Scientist: The target is a TlpA family protein disulfide reductase from Pseudoalteromonas, possibly just one domain: MIKKVNHLIFASALLLNISGCSTVQADSQPPKNYETYITAGDNFKHRSFTDINGDKIELGDKRKLVILFATWCSDSQRTLQELKASPLINDPNLQIIAIGRNENNESMAKFNEEYQLPFALVSDPEREIYSQYANAGIPRLILLNERNQVVKTLIGEEPNSIDKVIWK

The starting design is a 66-residue minibinder: QQFHFQHLNKKERKAMIKFLKDMLKFLFKLLKKLEKSGPGKNAKKIRMTKRMQKIIESMIEAVEAQ

A model of the two together, with the target as the first chain:
């Protein structure tokens, strides 16, 4: 009961504070001071991960797509759905790894009950992985070649970012 | 434009993030209901709900980036 009342009161205050007369923009956020700590040609900083099931995931000799995301983020949700629907998930020469920034194994597993992603899921509960590659902004798409070198990075804040996932 | 959360200590930031995530869960369920019950007749409510989601997401990003 108290939780429901607090949510309603807080939601009303949020709506009043941000509806229209404020300098805050919801549709088109101004550019943030996003920093990316890797660039094309760099060696990727990780060689393996432990997935949410406790299994070791080695970065092998295939091309890789590493996605840094958060379960609550609508851009992340859209990008993962577009990826799942894309031909990339059927490419036998591609390894896909999705890493949940500030997510634990429980929150990732709950998320995947709904999304049914057909690729490796890795938790990053303390932001230890994410912070080596960026300061802010999700989802982050990191394209690696067969030698674990960075080919390009993308920020998936726009629809159809998966169309730009090309290793050339 | 920046959100000002500089008055929050570590414990308060964690509590704020949890609250904002709970608000997103509520808004996600609301959005699903609105889209199921009539996306045309609920178009204004759907747009406002999506706008609120983006604002709350920006708040979470700002708090977590500290």
């Amino acid at each position: 009961m108290i939780k429901k009342v607090n949510h309603l009161i807080f939601a009303s205050a949020l709506l009043l504070n941000i509806s229209g007369c404020s300098t805050v923009q919801a549709d088109s956020q101004p550019p943030k001071n996003y920093e990316t700590y890797i660039t094309a040609g760099d060696n990727f900083k990780h060689r393996s991960f432990t997935d949410i099931n406790g299994d070791k995931i080695e970065l092998g000799d295939k091309r890789k797509l590493v996605i840094l995301f958060a379960t609550w983020c609508s851009d992340s949700q859209r990008t993962l759905q577009e990826l799942k629907a894309s031909p990339l998930i059927n490419d036998p020469n591609l390894q896909i790894i999705a890493i949940g920034r500030n997510e634990n194994n429980e929150s990732m597993a709950k998320f995947n009950e709904e999304y049914q992603l057909p690729f490796a899921l890795v938790s990053d509960p303390e932001r230890e992985i994410y912070s080596q590659y960026a300061n802010a902004g999700i989802p982050r798409l990191i394209l690696l070649n067969e030698r674990n070198q960075v080919v390009k990075t993308l920020i998936g804040e726009e629809p159809n970012s998966i169309d730009k996932v090309i290793w050339k | 434009q920046q959100f000002h959360f500089q008055h929050l200590n570590k414990k308060e930031r964690k509590a704020m993030i949890k609250f904002l995530k709970d608000m997103l869960k509520f808004l996600f369920k609301l959005l699903k209901k609105l889209e199921k019950s009539g996306p045309g007749k609920n178009a204004k409510k759907i747009r406002m709900t999506k706008r609120m989601q983006k604002i709350i997401e920006s708040m979470i990003e700002a708090v977590e980036a500290q």

Where does it sit?

Colleague: Its two helices lie against a hydrophobic target helix carrying Ala11 and Leu14, and against target Trp72 and the polar residues Ser74, Asp75 and Arg101. All structures and binding effects here are computed and would need confirming by experiment.

Scientist: Would you expect I60F/E64W to help this binder engage the target?

Colleague: No, it should hinder engagement severely. In the starting design, Ile60 in the second helix rests on target Trp72, and Glu64 in the tail pairs with target Arg101 and Arg127. Aromatic replacements may be too bulky, but the mutant cannot be placed reliably.

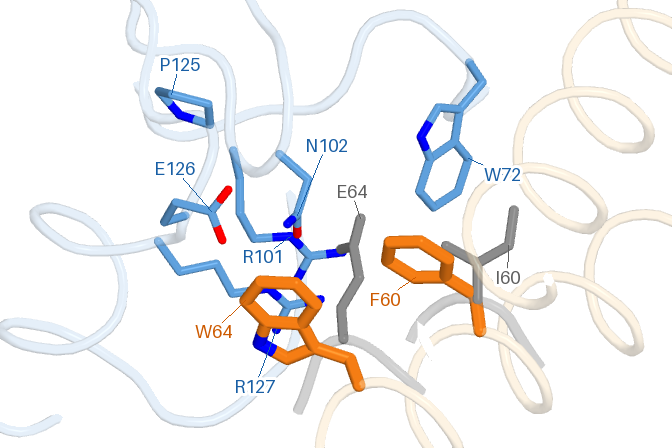
I60F/E64W, with old side chains gray, new ones orange, and target residues including Trp72, Arg101 and Arg127 blue. Here and below, any dashes link polar atoms that lie close in one sampled model; some don't hold up in repeat predictions, and the text doesn't count them.

Scientist: Is binding impaired by K54Y/E57D?

Colleague: Yes, heavily, in the prediction. The binder's Lys54 and Glu57, both in the second helix, hydrogen-bond to target Ser74, and the lysine forms a salt bridge with target Asp75. Disrupting that network is a plausible cause, though no dependable pose emerges.

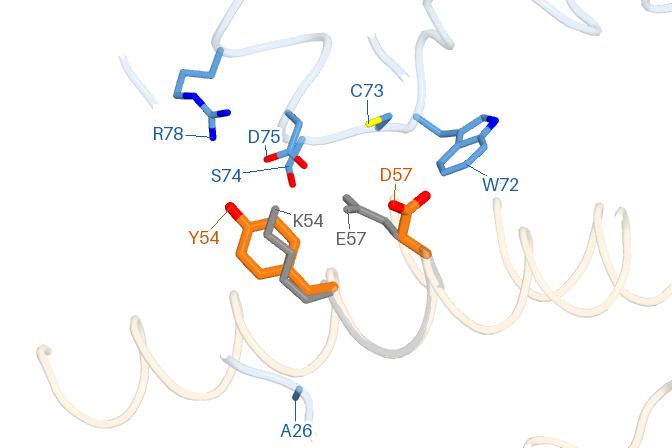
K54Y/E57D laid onto the earlier pose, beside target Trp72, Ser74 and Asp75.

Scientist: Does E57D/E61L hurt binding?

Colleague: Yes, it is predicted to hurt. The binder's shorter Asp57 leaves target Ser74 and pairs with Arg101 instead. Binder Leu61 touches target Arg127 and Ala136, but lacks the glutamate's salt bridge to Arg101 and hydrogen bond to the target's Gly137 backbone.

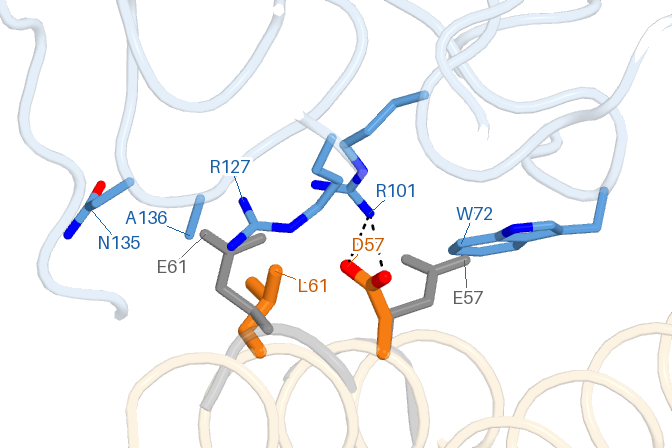
E57D/E61L near target Trp72, Arg101 and Ala136, with the old binder laid onto the new pose.

Scientist: Does the F3Q/R51M mutant bind less well than the running best?

Colleague: No, it should bind about as well. Neither position, in the binder's first strand and second helix respectively, has a lasting target contact before or after. The starting design remains the running best.

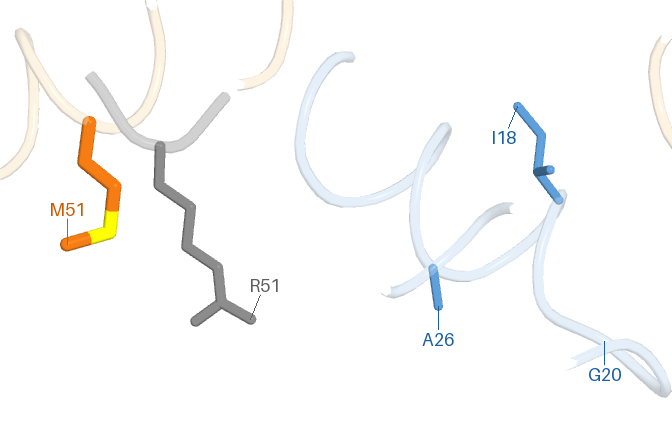
R51M with target Ile18, Gly20 and Ala26.

Scientist: Does Q1F/F19Y show enhanced affinity?

Colleague: No, predicted affinity is comparable. Binder Phe1 lies against target Pro30 as the glutamine does, and Tyr19, in the binder's first helix, reaches target Ala11. Contacts with target Ile18 and Arg127 are lost, perhaps offsetting that gain. Neither edit is kept.

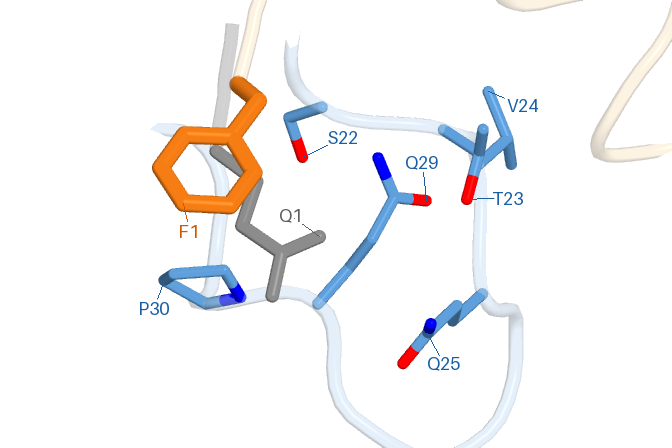
Q1F with target Gln25, Gln29 and Pro30.

Scientist: Does K21W/F28H hold on to the target more tightly?

Colleague: Seemingly not; its modelled grip loosens sharply. In the binder's first helix, Trp21 meets target Trp72 as the lysine does, while position 28 stays peripheral. The binder shifts, possibly to accommodate the large indole, and loses contacts with target Ile18 and Ala136.

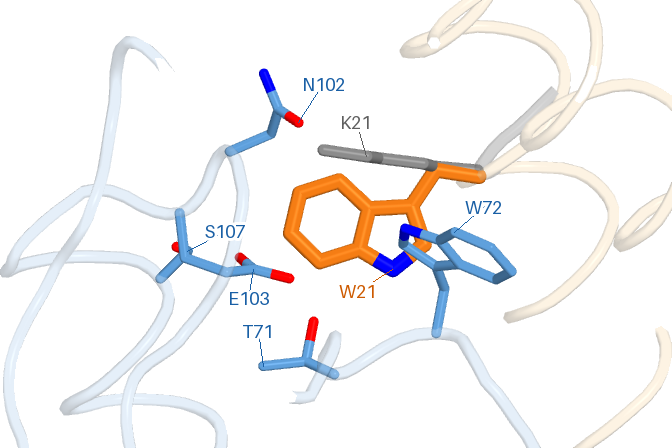
K21W with target Thr71, Trp72 and Asn102.

Scientist: Would you expect A65P to help engagement?

Colleague: Yes, it should help, and it becomes the running best. Ala65 in the binder's tail has no regular partner, whereas proline grazes target Asn102 and Arg127, and binder Gln66 gains a hydrogen bond to that arginine. Proline restricts the backbone, so it may hold the tail in a useful shape.

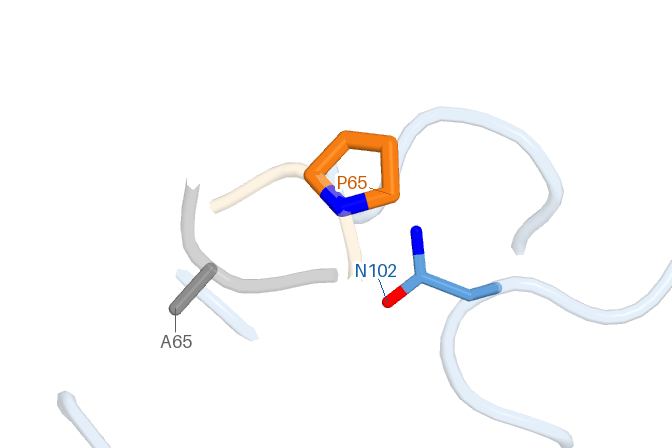
A65P near target Asn102, with the old binder laid onto the new pose.

Scientist: Is binding impaired by I56V?

Colleague: No, it is predicted to be preserved. Ile56 in the binder's second helix has no persistent target contact, and the smaller valine only brushes target Phe10 and Leu14. This conservative edit is not carried forward.

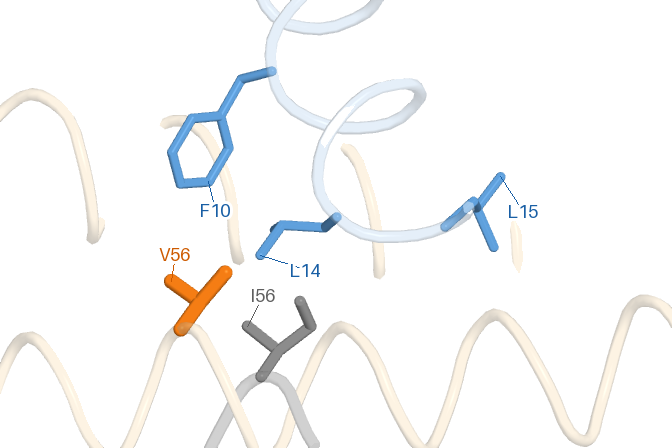
I56V with target Phe10, Leu14 and Leu15.

Scientist: Does F19M/F28H hurt binding?

Colleague: No, it is computed to help, and both edits join the running best. Binder Met19 keeps the phenylalanine's contact with target Phe10, binder His28 skims target Gln77, Glu114 and Tyr115, and binder Lys32 gains a salt bridge to Glu114. Flexible methionine may fit the target helix better, but neither edit can be credited alone.

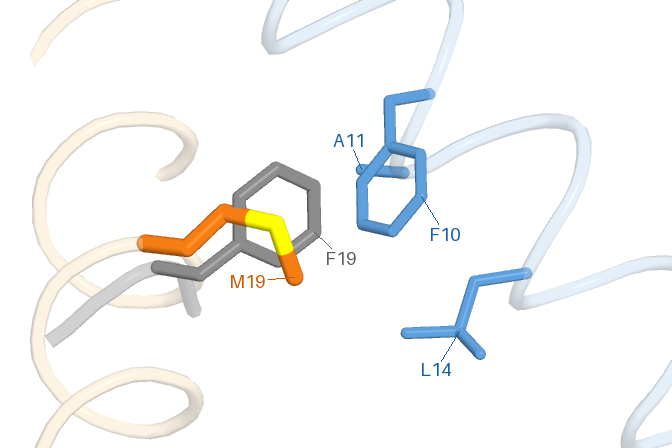
F19M with target Phe10, Ala11 and Leu14.

Scientist: Does Q6P/R47A bind less well than the running best?

Colleague: No, it should bind better, so both edits stay. Pro6, in a binder loop, comes into light contact with target Gln25, while position 47 in the second helix remains unengaged. The binder settles with its Met19 and Met23 against target Leu14 and its Phe26 against target His7, suggesting an indirect benefit.

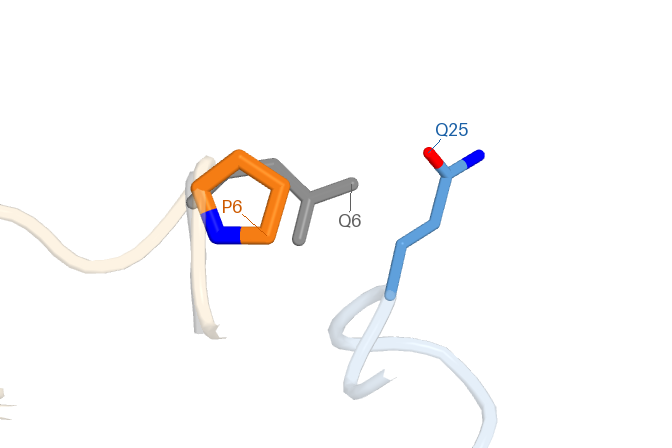
Q6P near target Gln25, with the old binder laid onto the new pose.

Scientist: Does K50Q show enhanced affinity over the running best?

Colleague: No, computed affinity is comparable. Neither lysine nor glutamine engages the target consistently from this spot in the second helix, and the lysine stays.

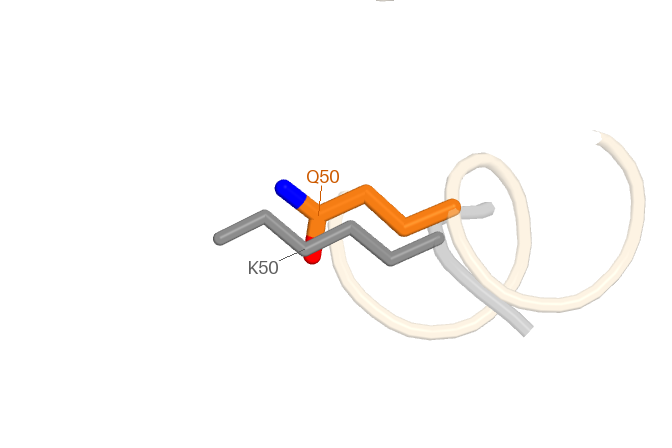
K50Q, with no target residue near enough to draw.

Scientist: Does E64Q/P65A hold on more tightly?

Colleague: Seemingly not; its predicted grip loosens. Neutral binder Gln64 trades the salt bridge with target Arg101 for a hydrogen bond and no longer bonds to target Trp72. Binder Ala65 loses the backbone hydrogen bond that proline now makes to target Asn102. Either edit could be responsible.

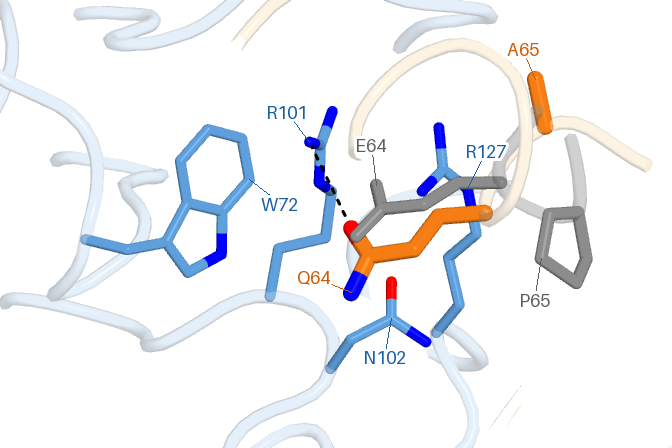
E64Q/P65A with target Trp72, Arg101, Asn102 and Arg127.

Scientist: Would you expect K33Y/K54N to help engagement?

Colleague: No, it should hinder it. Tyr33 removes a positive charge from the binder's first helix near target Lys4, which looks helpful. But binder Asn54, short and neutral, loses the lysine's links to target Ser74 and Asp75, and that probably outweighs any relief.

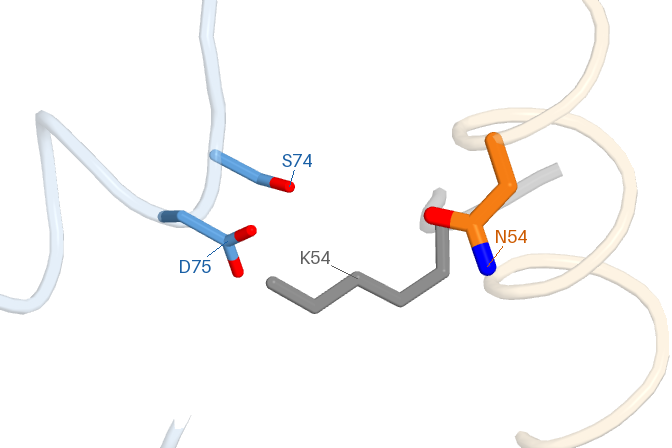
K54N with target Ser74 and Asp75.

Scientist: Is binding impaired by E64M?

Colleague: No, modelled binding is preserved, though the edit is not kept. Binder Met64 gives up the salt bridge to target Arg101 and the hydrogen bond to target Trp72, but lies against Trp72 and Asn102. Nonpolar packing apparently can substitute for charge here.

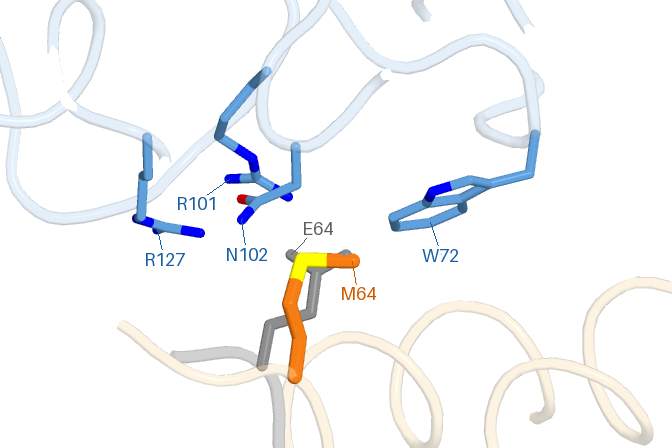
E64M with target Trp72, Arg101 and Asn102.

Scientist: Does P65Q hurt binding?

Colleague: Yes, the predicted loss is large. Binder Gln65 hydrogen-bonds to the target's Asn135 backbone, but the bond to target Asn102 disappears, as does the one from binder Glu64 to target Trp72. This single edit supports the idea that proline organizes the tail.

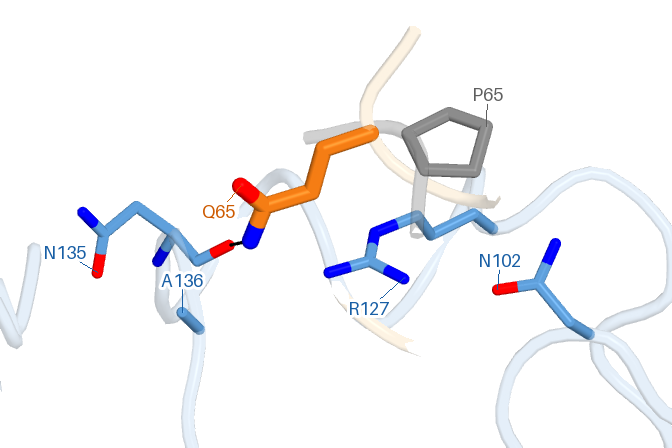
P65Q with target Asn102, Arg127 and Asn135.

Scientist: Does M19F/P65A bind less well than the running best?

Colleague: Yes, far less well, by prediction. Binder Phe19 touches target Phe10 but misses Leu14, which methionine reaches. With alanine back, the binder's tail loses its hydrogen bonds to target Trp72, Asn102 and Arg127. Both reversions may contribute.

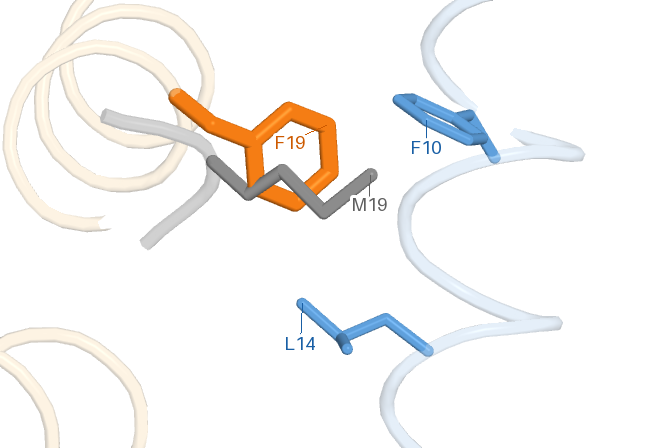
M19F with target Phe10 and Leu14.

Scientist: Does Q1N/E57D show enhanced affinity?

Colleague: No, expected affinity is greatly diminished, and the binder sits differently. Binder Gln1 has only faint contacts to lose, with target Ser28 and Gln29. Binder Asp57 again abandons target Ser74, this time for Arg101 and Arg127, suggesting that glutamate's extra length matters.

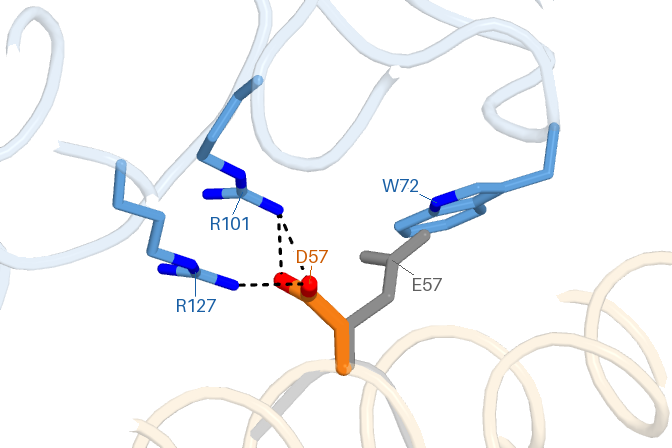
E57D near target Trp72, Arg101 and Arg127, with the old binder laid onto the new pose.

Scientist: Does K54T/I60H hold on more tightly?

Colleague: Seemingly not; its computed grip is much looser. Binder Thr54 loses the lysine's bonds to target Ser74 and Asp75. Binder His60 still meets target Trp72, though a polar ring may suit it less than isoleucine does.

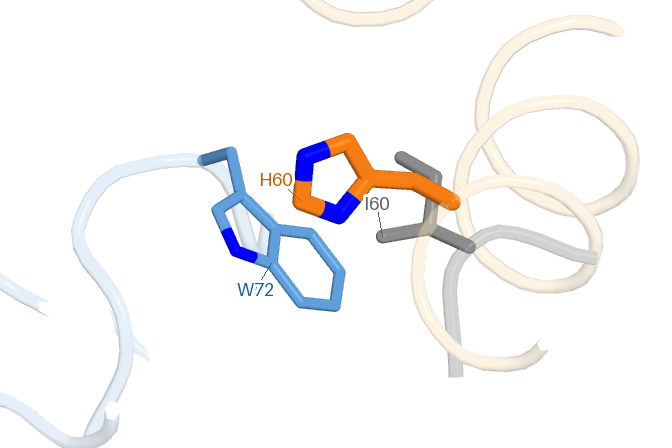
I60H with target Trp72.

Scientist: Would you expect L24E/E64L to help engagement?

Colleague: No, predicted engagement seems unaffected. Glu24 in the binder's first helix keeps the leucine's contact with target Trp72 and adds a hydrogen bond to target Gln77. Binder Leu64 loses the salt bridge to target Arg101 but rests on Trp72 and Asn102, as methionine does. Neither edit is kept.

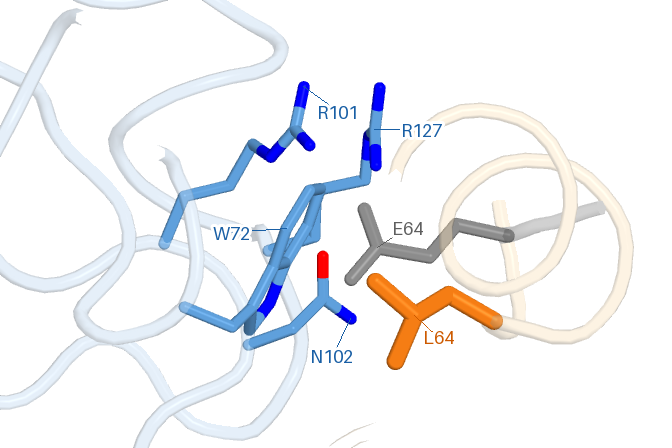
E64L with target Trp72, Arg101 and Asn102.

Scientist: Which design is best overall?

Colleague: The one carrying Q6P/F19M/F28H/R47A/A65P. It is predicted to bind far better than the start, with a confidently modelled interface: QQFHFPHLNKKERKAMIKMLKDMLKFLHKLLKKLEKSGPGKNAKKIAMTKRMQKIIESMIEAVEPQ

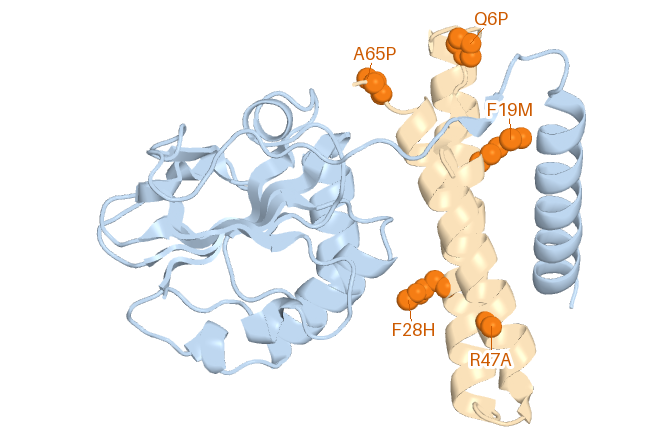
The final complex, with the target pale blue, the binder pale orange, and side chains changed from the start as orange spheres.

Scientist: So what does this target want from a binder?

Colleague: The predictions favor long, charged side chains on the binder's second helix: Lys54 for target Ser74 and Asp75, Glu57 for Ser74, and Glu61 for Arg101. Target Trp72 is flanked by binder Lys21, Leu24 and Ile60, while binder Met19, Met23, Phe26 and Met59 give the target's hydrophobic helix a nonpolar partner. Binder Gln2 and His4 add backbone pairing with target Gln29 and Asp27.

The clearest single preference is proline at binder position 65, probably for its backbone shape. Position 64 is more permissive, accepting glutamate, methionine or leucine. The predictions argue against replacing that proline, swapping out Lys54, shortening Glu57, or putting rings at binder positions 21 and 60, although all but the proline warning rest on mutants with paired edits.